The surface our binder covers lies along two helices and a neighbouring strand of the plasmid stabilization system protein ParE from Dyadobacter. It mixes tyrosines and aliphatic side chains with glutamates and other polar groups. The structures and effects we will see are all predictions, evaluated at the interface by computer rather than measured.

Here is the target: MEIEIRPVVISTLAIESLENIYTYGIETFSYSSATVFIEELYVRINQLSSDYLHHPICRFIPTKTGIYRNLQHGRYLVIYRVKPERIEVLNIIHSSRSPTKIRATRKIKI

And here is the starting design, a helical minibinder of 67 residues: MSEFEELLRAFRKAAKNGNIREVIREFFRLLKENGIVIISREELFELFRELGEAVEKILRRRRRRRR

This is the structural model for those sequences.
């Protein structure tokens, strides 16, 4: 199965989420485990360029075309949007967050 | 000089004098701004290793500053 490669762009808000996740991991666990976790998360985000159809449609943002999808990494949910020209990572949210917070990602600018 | 080497140099310069939050913010800012389209898997691992080492050095300095 062959999937068209699309570049991945990461919103400012999603970048801030990566910073916060890493900081939390350092403070709560250890710098070494936090570094492994954040590296793996970043690698999986980059892999969206080729595997953007392999993750579930985001059930909290249903659309006719199903362009909103999410990738789960540990307890975090990477909310992204599939566009013809690119993959847009909108935010990274702890999976316990409310559906209202998740739905708000539709408004995030890249 | 490659795009990766330029990115690594910029990060090391920022890591020299920053606190943990500043170093982390600058790291991810550099990743976003450089449009991480072409970093090999090996280069990415090296970049995150540099981040972990920078953070570890800062944590060691904080221990030495005991009251």
């Amino acid at each position: 199965m062959e999937i068209e490669i699309r570049p991945v762009v990461i919103s400012t808000l999603a970048i801030e989420s990566l910073e916060n996740i890493y900081t939390y991991g350092i403070e709560t666990f250890s710098y070494s485990s936090a570094t492994v976790f954040i590296e793996e998360l970043y690698v999986r985000i980059n892999q969206l360029s080729s595997d953007y159809l392999h993750h579930p449609i985001c059930r909290f943002i249903p659309t006719k075309t199903g362009i909103y999808r999410n990738l789960q990494h540990g307890r975090y949910l990477v909310i992204y949007r599939v566009k013809p020209e690119r993959i847009e990572v909108l935010n990274i949210i702890h999976s316990s967050r409310s559906p209202t917070k998740i739905r708000a990602t539709r408004k995030i600018k890249i | 000089m490659s795009e990766f080497e330029e990115l690594l140099r910029a990060f090391r310069k920022a890591a020299k004098n920053g606190n943990i939050r500043e170093v982390i913010r600058e790291f991810f800012r550099l990743l976003k701004e450089n449009g991480i389209v072409i970093i090999s898997r090996e280069e990415l691992f090296e970049l995150f290793r540099e981040l972990g080492e920078a953070v570890e050095k800062i944590l060691r300095r904080r221990r030495r500053r005991r009251r």

Each step builds on the parent sequence, the best design so far. The residues that change are always the binder's, and those they touch are the target's.

We begin in the binder's third helix with Leu44 to Arg, Phe48 to Leu, Val55 to Pro and Leu59 to Phe. The originals cover target Tyr22, Ile26, Tyr31, Ile38, Glu39 and Tyr42. Computed binding goes down sharply. No reliable complex emerges, plausibly because proline disrupts the helix while its nonpolar face is eroded.

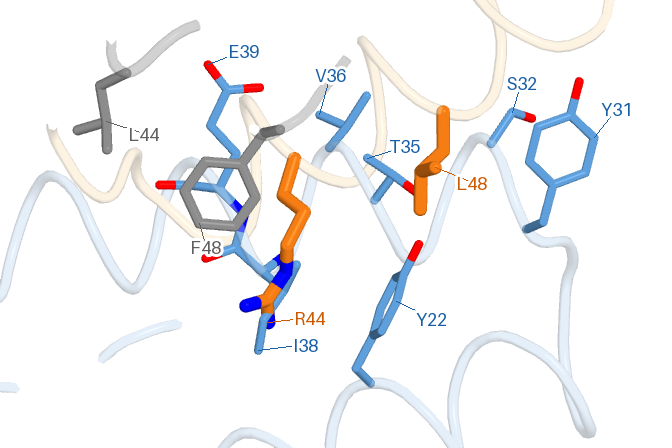
Phe48 to Leu and Leu44 to Arg, laid onto the parent's pose, with old side chains gray, new ones orange, and target residues including Ile38 and Glu39 blue. The close-ups each come from a single predicted structure, whose polar contacts are dashed; only those that persist from model to model count as bonds in the text.

Next come Arg21 to Trp and Ile36 to Val. Arg21 grazes target Asn20 and Thr23, and Ile36, in a loop, rests on Tyr42. Here computed binding goes a long way down. Trp21 finds Thr23 and Ile26, and Val36 finds Val9, but the binder shifts and its Lys32 loses a hydrogen bond to target Ile10. The displacement probably costs more than the new contacts return.

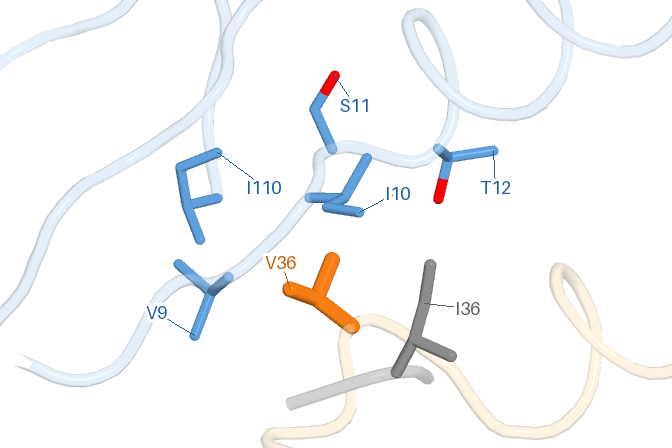
Ile36 to Val near target Val9 and Ile10, with the old binder laid onto the new pose.

Now take Ile36 to Leu, Val37 to Asn, Leu44 to Ile and Glu56 to Lys. Ile36 and Leu44 touch target Tyr42, Glu56 touches Tyr31, and Val37 has no regular partner. Computed binding goes up, and this becomes the parent sequence. Leu36 adds target Val8, Ile10 and Asn46, Asn37 meets Pro7, and Ile44 adds Asn46. The likely benefit is a loop that bridges the target's strand and helix.

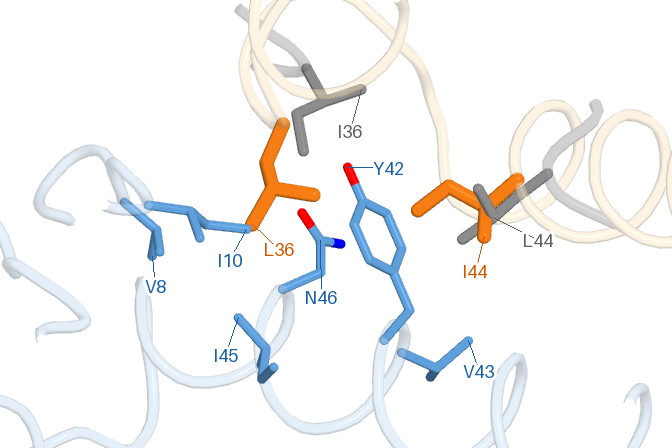
Ile36 to Leu and Leu44 to Ile among target Val8, Ile10, Tyr42 and Asn46.

Step four is Leu31 to Gln, Arg41 to Lys and Leu51 to Phe. The leucines lie against target Tyr42 and Tyr22 respectively, while Arg41 brushes Gln47. Computed binding goes down steeply, leaving no dependable pose. A polar amide or a bulky ring may fit poorly against those tyrosines.

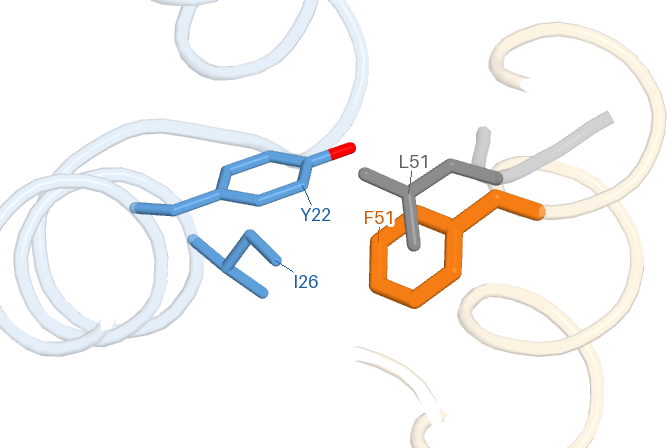
Leu51 to Phe beside target Tyr22 and Ile26.

What about Phe28 to Met with Arg62 to Gln? Phe28, on the second helix, contacts target Leu18, Glu19, Tyr22 and Ile38; Arg62 has no lasting contact. Computed binding holds about level, and the parent sequence stays. Met28 keeps only Leu18 and Glu19, yet a flexible nonpolar chain seems adequate.

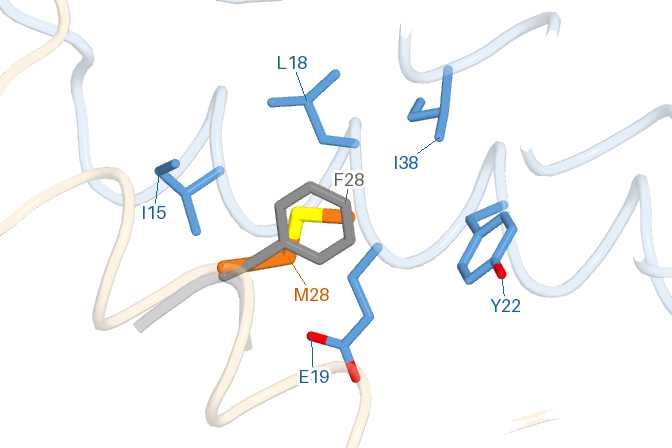
Phe28 to Met among target Leu18, Glu19, Tyr22 and Ile38.

Step six combines Lys32 to Gln, Asn37 to Ile, Phe48 to Leu and Gly52 to Val. Lys32 hydrogen-bonds to the backbone of target Ile10, Asn37 touches Pro7, Phe48 covers Ile38, Glu39 and Tyr42, and Gly52 skims Tyr22, Tyr31 and Thr35. Computed binding goes far down. The binder cannot be placed with confidence, perhaps because the ring is gone or valine crowds position 52.

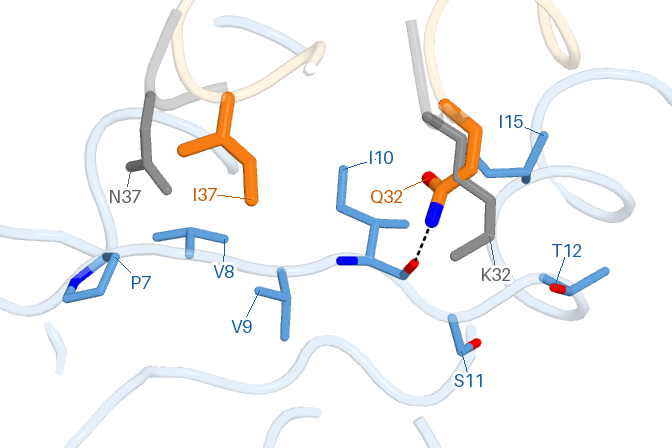
Lys32 to Gln and Asn37 to Ile near target Pro7, Ile10 and Ile15.

Then we have Leu31 to Ile, Arg41 to Pro, Ile44 to Phe and Leu59 to Arg. Leu31 and Ile44 share target Tyr42, Arg41 is near Gln47, and Leu59 touches Tyr31. Computed binding goes down heavily. The binder moves, forming salt bridges to target Glu16 and Glu27 but losing packing on Glu19 and Tyr22, apparently a poor trade.

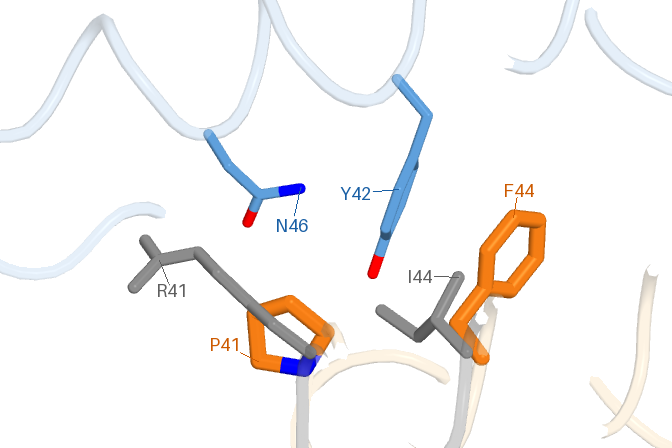
Ile44 to Phe and Arg41 to Pro near target Tyr42 and Asn46, with the old binder laid onto the new pose.

Consider Leu36 to Met, Ile44 to Leu and Phe45 to Trp. Leu36 bridges strand and helix, Ile44 touches target Tyr42 and Asn46, and Phe45 hardly reaches Glu39. Computed binding goes down. Met36 and Trp45 gain hydrogen bonds to Asn46 and Glu39 respectively, but Leu44 leaves Asn46 and binder Phe28 leaves Tyr22, which may matter more.

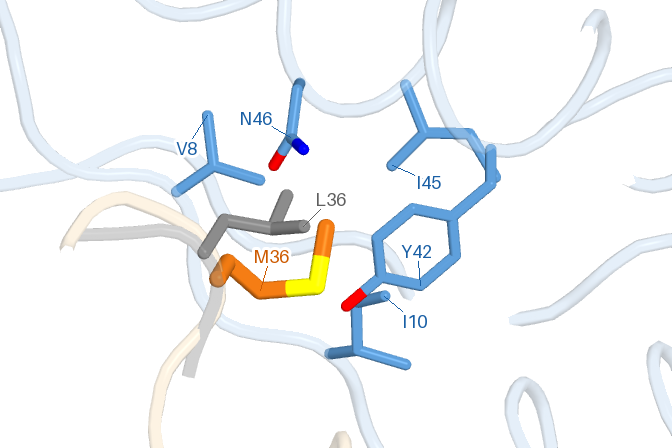
Leu36 to Met among target Val8, Ile10, Tyr42, Ile45 and Asn46.

Step nine brings Ile24 to Leu, Phe28 to Asn, Lys32 to Ile and Phe48 to Gln. Ile24 lies on target Glu19 and Tyr22, Lys32 bonds to Ile10, and both rings touch Ile38. Down goes computed binding, by a wide margin, with no trustworthy pose. Amides in place of both rings probably strip out the interface's nonpolar centre.

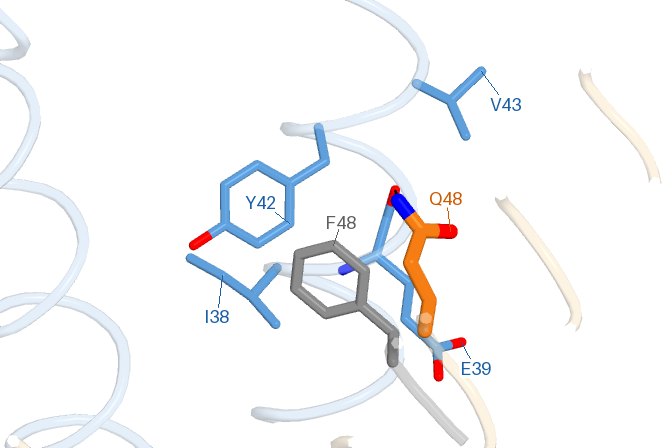
Phe48 to Gln beside target Ile38, Glu39 and Tyr42.

We turn to Leu36 to Met, Phe48 to Val and Val55 to Met. The first two positions share target Tyr42, while Val55 touches Tyr22 and Ile26. Computed binding goes down drastically, and the placement becomes uncertain. Valine may be too short to stand in for the ring, though the changes cannot be separated.

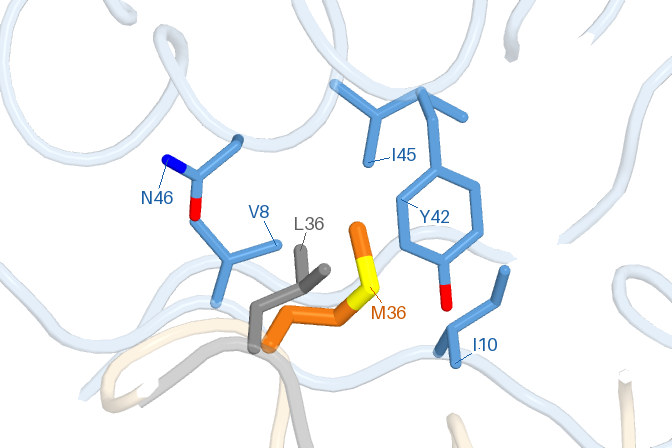
Leu36 to Met near target Val8, Ile10 and Tyr42.

Step eleven is Phe28 to Leu, Leu36 to Ile, Ile44 to Met and Lys56 to Ile. Phe28 spans both target helices, Leu36 and Ile44 meet Tyr42, and Lys56 meets Tyr31. Computed binding goes down substantially. Ile36 preserves the loop's contacts, but Leu28 misses Tyr22 and Ile38, and binder Val55 also leaves Tyr22. Poorer coverage of that tyrosine may contribute.

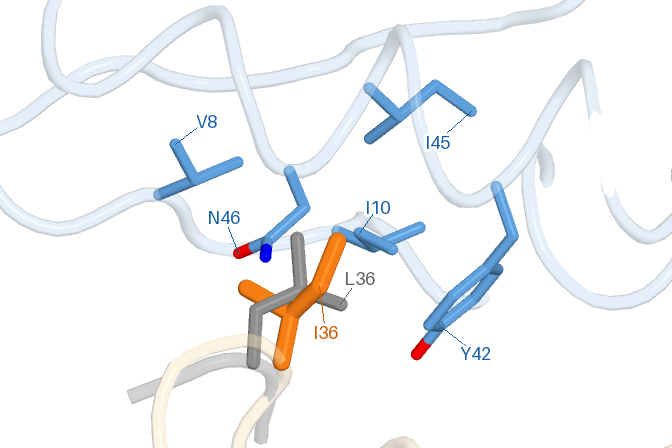
Leu36 to Ile among target Val8, Ile10, Tyr42 and Ile45.

Now try Leu36 to Met, Arg41 to Glu and Lys56 to Glu, at the bridging loop, near target Gln47 and against Tyr31 respectively. Computed binding is essentially unchanged, so we keep the parent sequence. The glutamates hydrogen-bond to Gln47 and Tyr31, and Met36 trades Val8 and Asn46 for Ile45. Such bonds may add little where water competes.

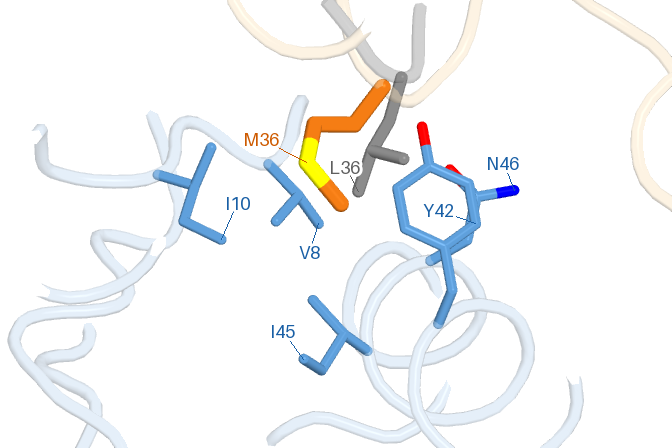
Leu36 to Met beside target Ile10, Tyr42 and Ile45.

Step thirteen pairs Phe11 to Leu with Phe28 to Met. Phe11, in the first helix, makes no consistent target contact, while Phe28 spans both target helices. This time computed binding goes down. Met28 again holds just Leu18 and Glu19. Since that was tolerated earlier, we might suspect that Phe11 supports the binder's own fold.

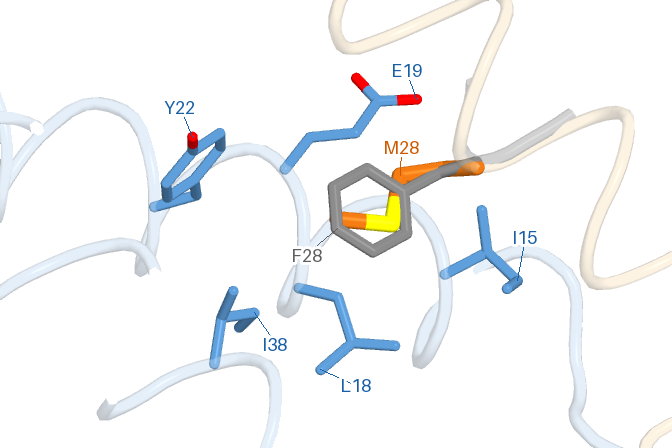
Phe28 to Met near target Ile15, Leu18, Glu19 and Tyr22.

Next are Ile39 to Leu and Phe45 to Ser. Ile39, in the loop, has no steady partner, and Phe45 only grazes target Glu39. Computed binding goes up, and both changes enter the parent sequence. Ser45 hydrogen-bonds to Glu39, Leu39 brushes Asn46, and binder Leu36 and Asn37 gain contacts with target Val9 and Val8. A small hydroxyl plausibly suits the carboxylate, and the loop seems better seated.

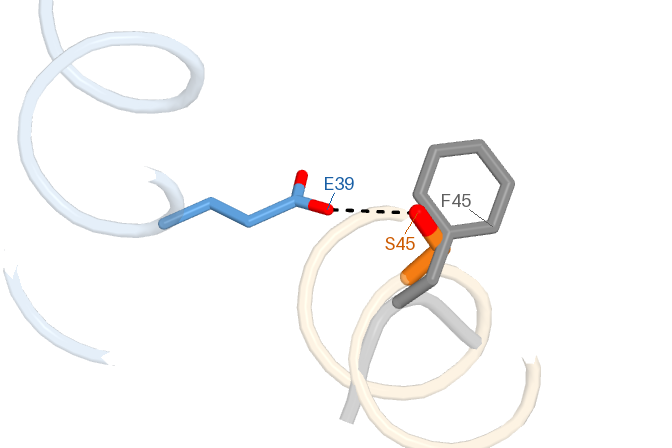
Phe45 to Ser beside target Glu39.

From there we take Ile24 to Val, Ser45 to Ala and Phe48 to Trp. Ile24 touches target Glu19 and Tyr22, Ser45 bonds to Glu39, and Phe48 covers Ile38, Glu39 and Tyr42. Computed binding goes sharply down. Val24 and Trp48 keep the same partners, but the serine's bond and the newly gained strand contacts vanish, which may explain the loss.

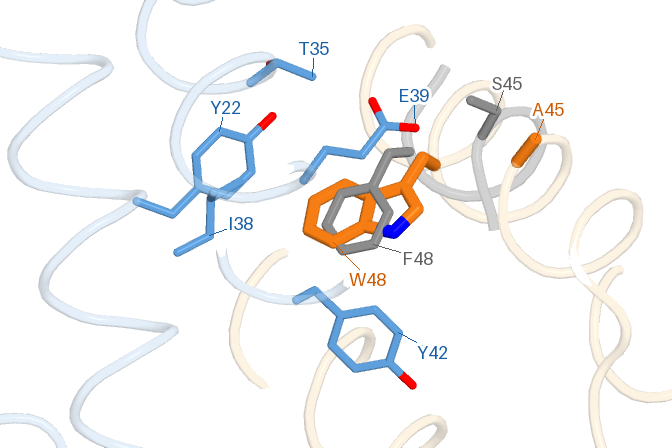
Phe48 to Trp and Ser45 to Ala near target Ile38, Glu39 and Tyr42.

Step sixteen is Phe28 to His and Arg41 to Val. In this parent, Phe28 also reaches target Ile15, while Arg41 touches Val43 and forms a salt bridge with Glu39. Computed binding goes down severely, without a reliable pose. Both a polar ring in a largely nonpolar site and the missing charge could be responsible.

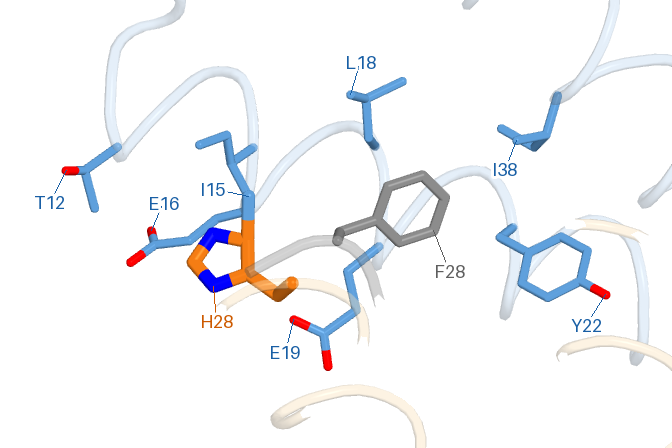
Phe28 to His among target Ile15, Leu18, Tyr22 and Ile38.

Then come Phe28 to Met, Gly35 to Arg, Leu39 to Tyr and Leu59 to His. Phe28 fills its site between the helices; the others lightly touch target Tyr42, Asn46 and Tyr31 respectively. We see computed binding go down. His59 hydrogen-bonds to Tyr31, but Arg35 and Tyr39 find no partner, and binder Met28 and Val55 both miss Tyr22, a possible cause.

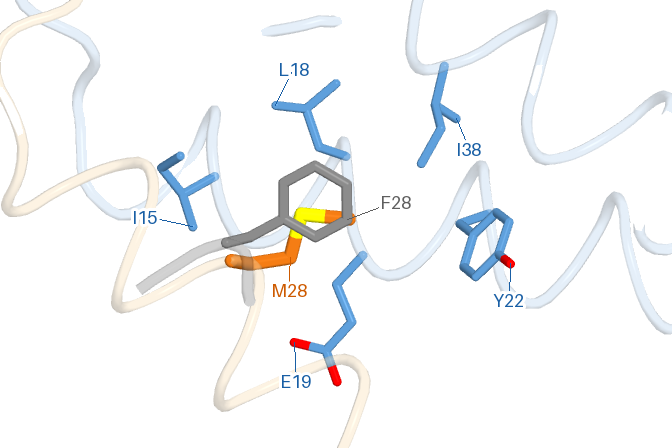
Phe28 to Met beside target Leu18, Glu19 and Tyr22.

Take Asn37 to Thr with Phe48 to Ala. Asn37 hydrogen-bonds to target Val8 and Asn46, and Phe48 lies across Ile38, Glu39 and Tyr42. Computed binding goes down a great deal. Thr37 retains the Val8 bond, but Ala48 reaches only Glu39, probably leaving a gap where the ring sat.

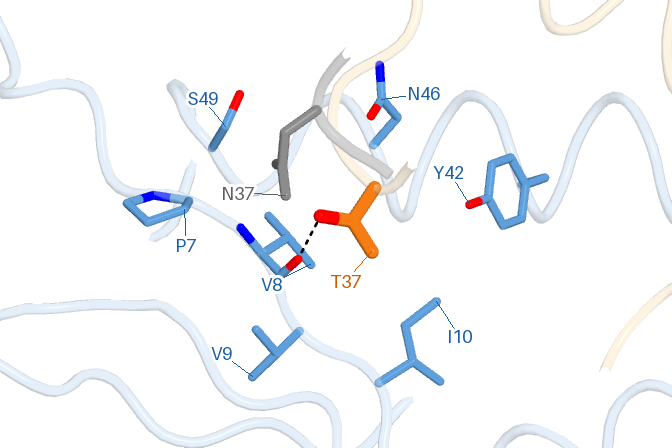
Asn37 to Thr near target Pro7, Val8, Ile10 and Asn46.

Step nineteen is Phe28 to Met, Lys32 to Gly and Arg62 to Gln. Phe28 spans the target helices, Lys32 bonds to Ile10 and touches Ile15, and Arg62 lacks a partner. Computed binding goes up, and all three changes are kept. Met28 now reaches Leu18, Glu19, Tyr22 and Ile38, Gly32 barely meets the target, and the backbones of binder Leu31 and Leu36 hydrogen-bond to Tyr42. The other two changes were neutral in an earlier parent, so removing the lysine side chain may allow a closer fit.

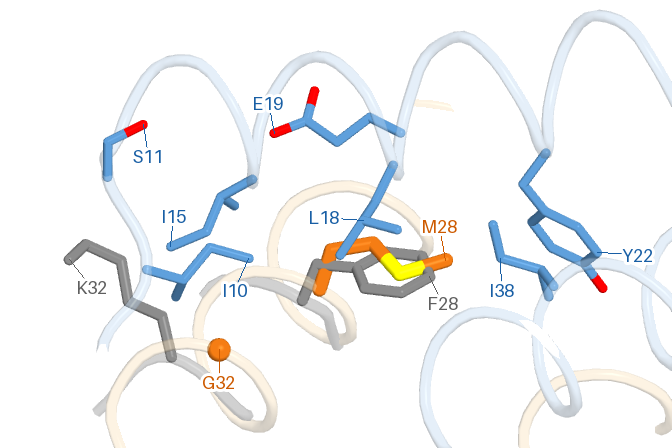
Phe28 to Met and Lys32 to Gly among target Ile10, Ile15, Leu18, Tyr22 and Ile38.

That gives us the best design, with a confidently predicted interface and computed binding far above the start: MSEFEELLRAFRKAAKNGNIREVIREFMRLLGENGLNILSREEISELFRELGEAVKKILRRQRRRRR

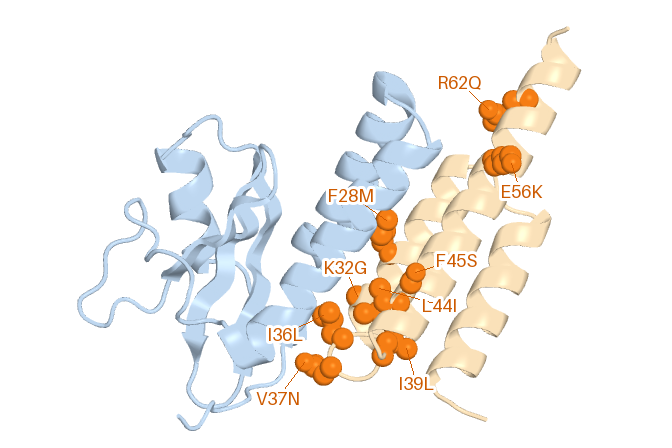
The whole final complex, with the target pale blue, the binder pale orange, and side chains that differ from the start as orange spheres.

So what does this target want? The predictions favor nonpolar cover for its tyrosines: binder Ile24, Leu51 and Val55 around Tyr22, and Leu31, Leu36, Ile44 and Phe48 around Tyr42. Position 28 suits phenylalanine, or methionine in the company of Gly32. They also favor a loop seated on the target's strand through Leu36 and Asn37, and polar partners for the target's glutamates: Arg25 for Glu19, and Arg41 with a small serine at 45 near Glu39.

The predictions argue against polar residues at binder positions 28 and 31, proline in the third helix, and above all replacing Phe48. Every variant lacking that phenylalanine fares far worse, although each carries other changes too. Extra hydrogen bonds and salt bridges seem worth having only while the nonpolar packing stays in place.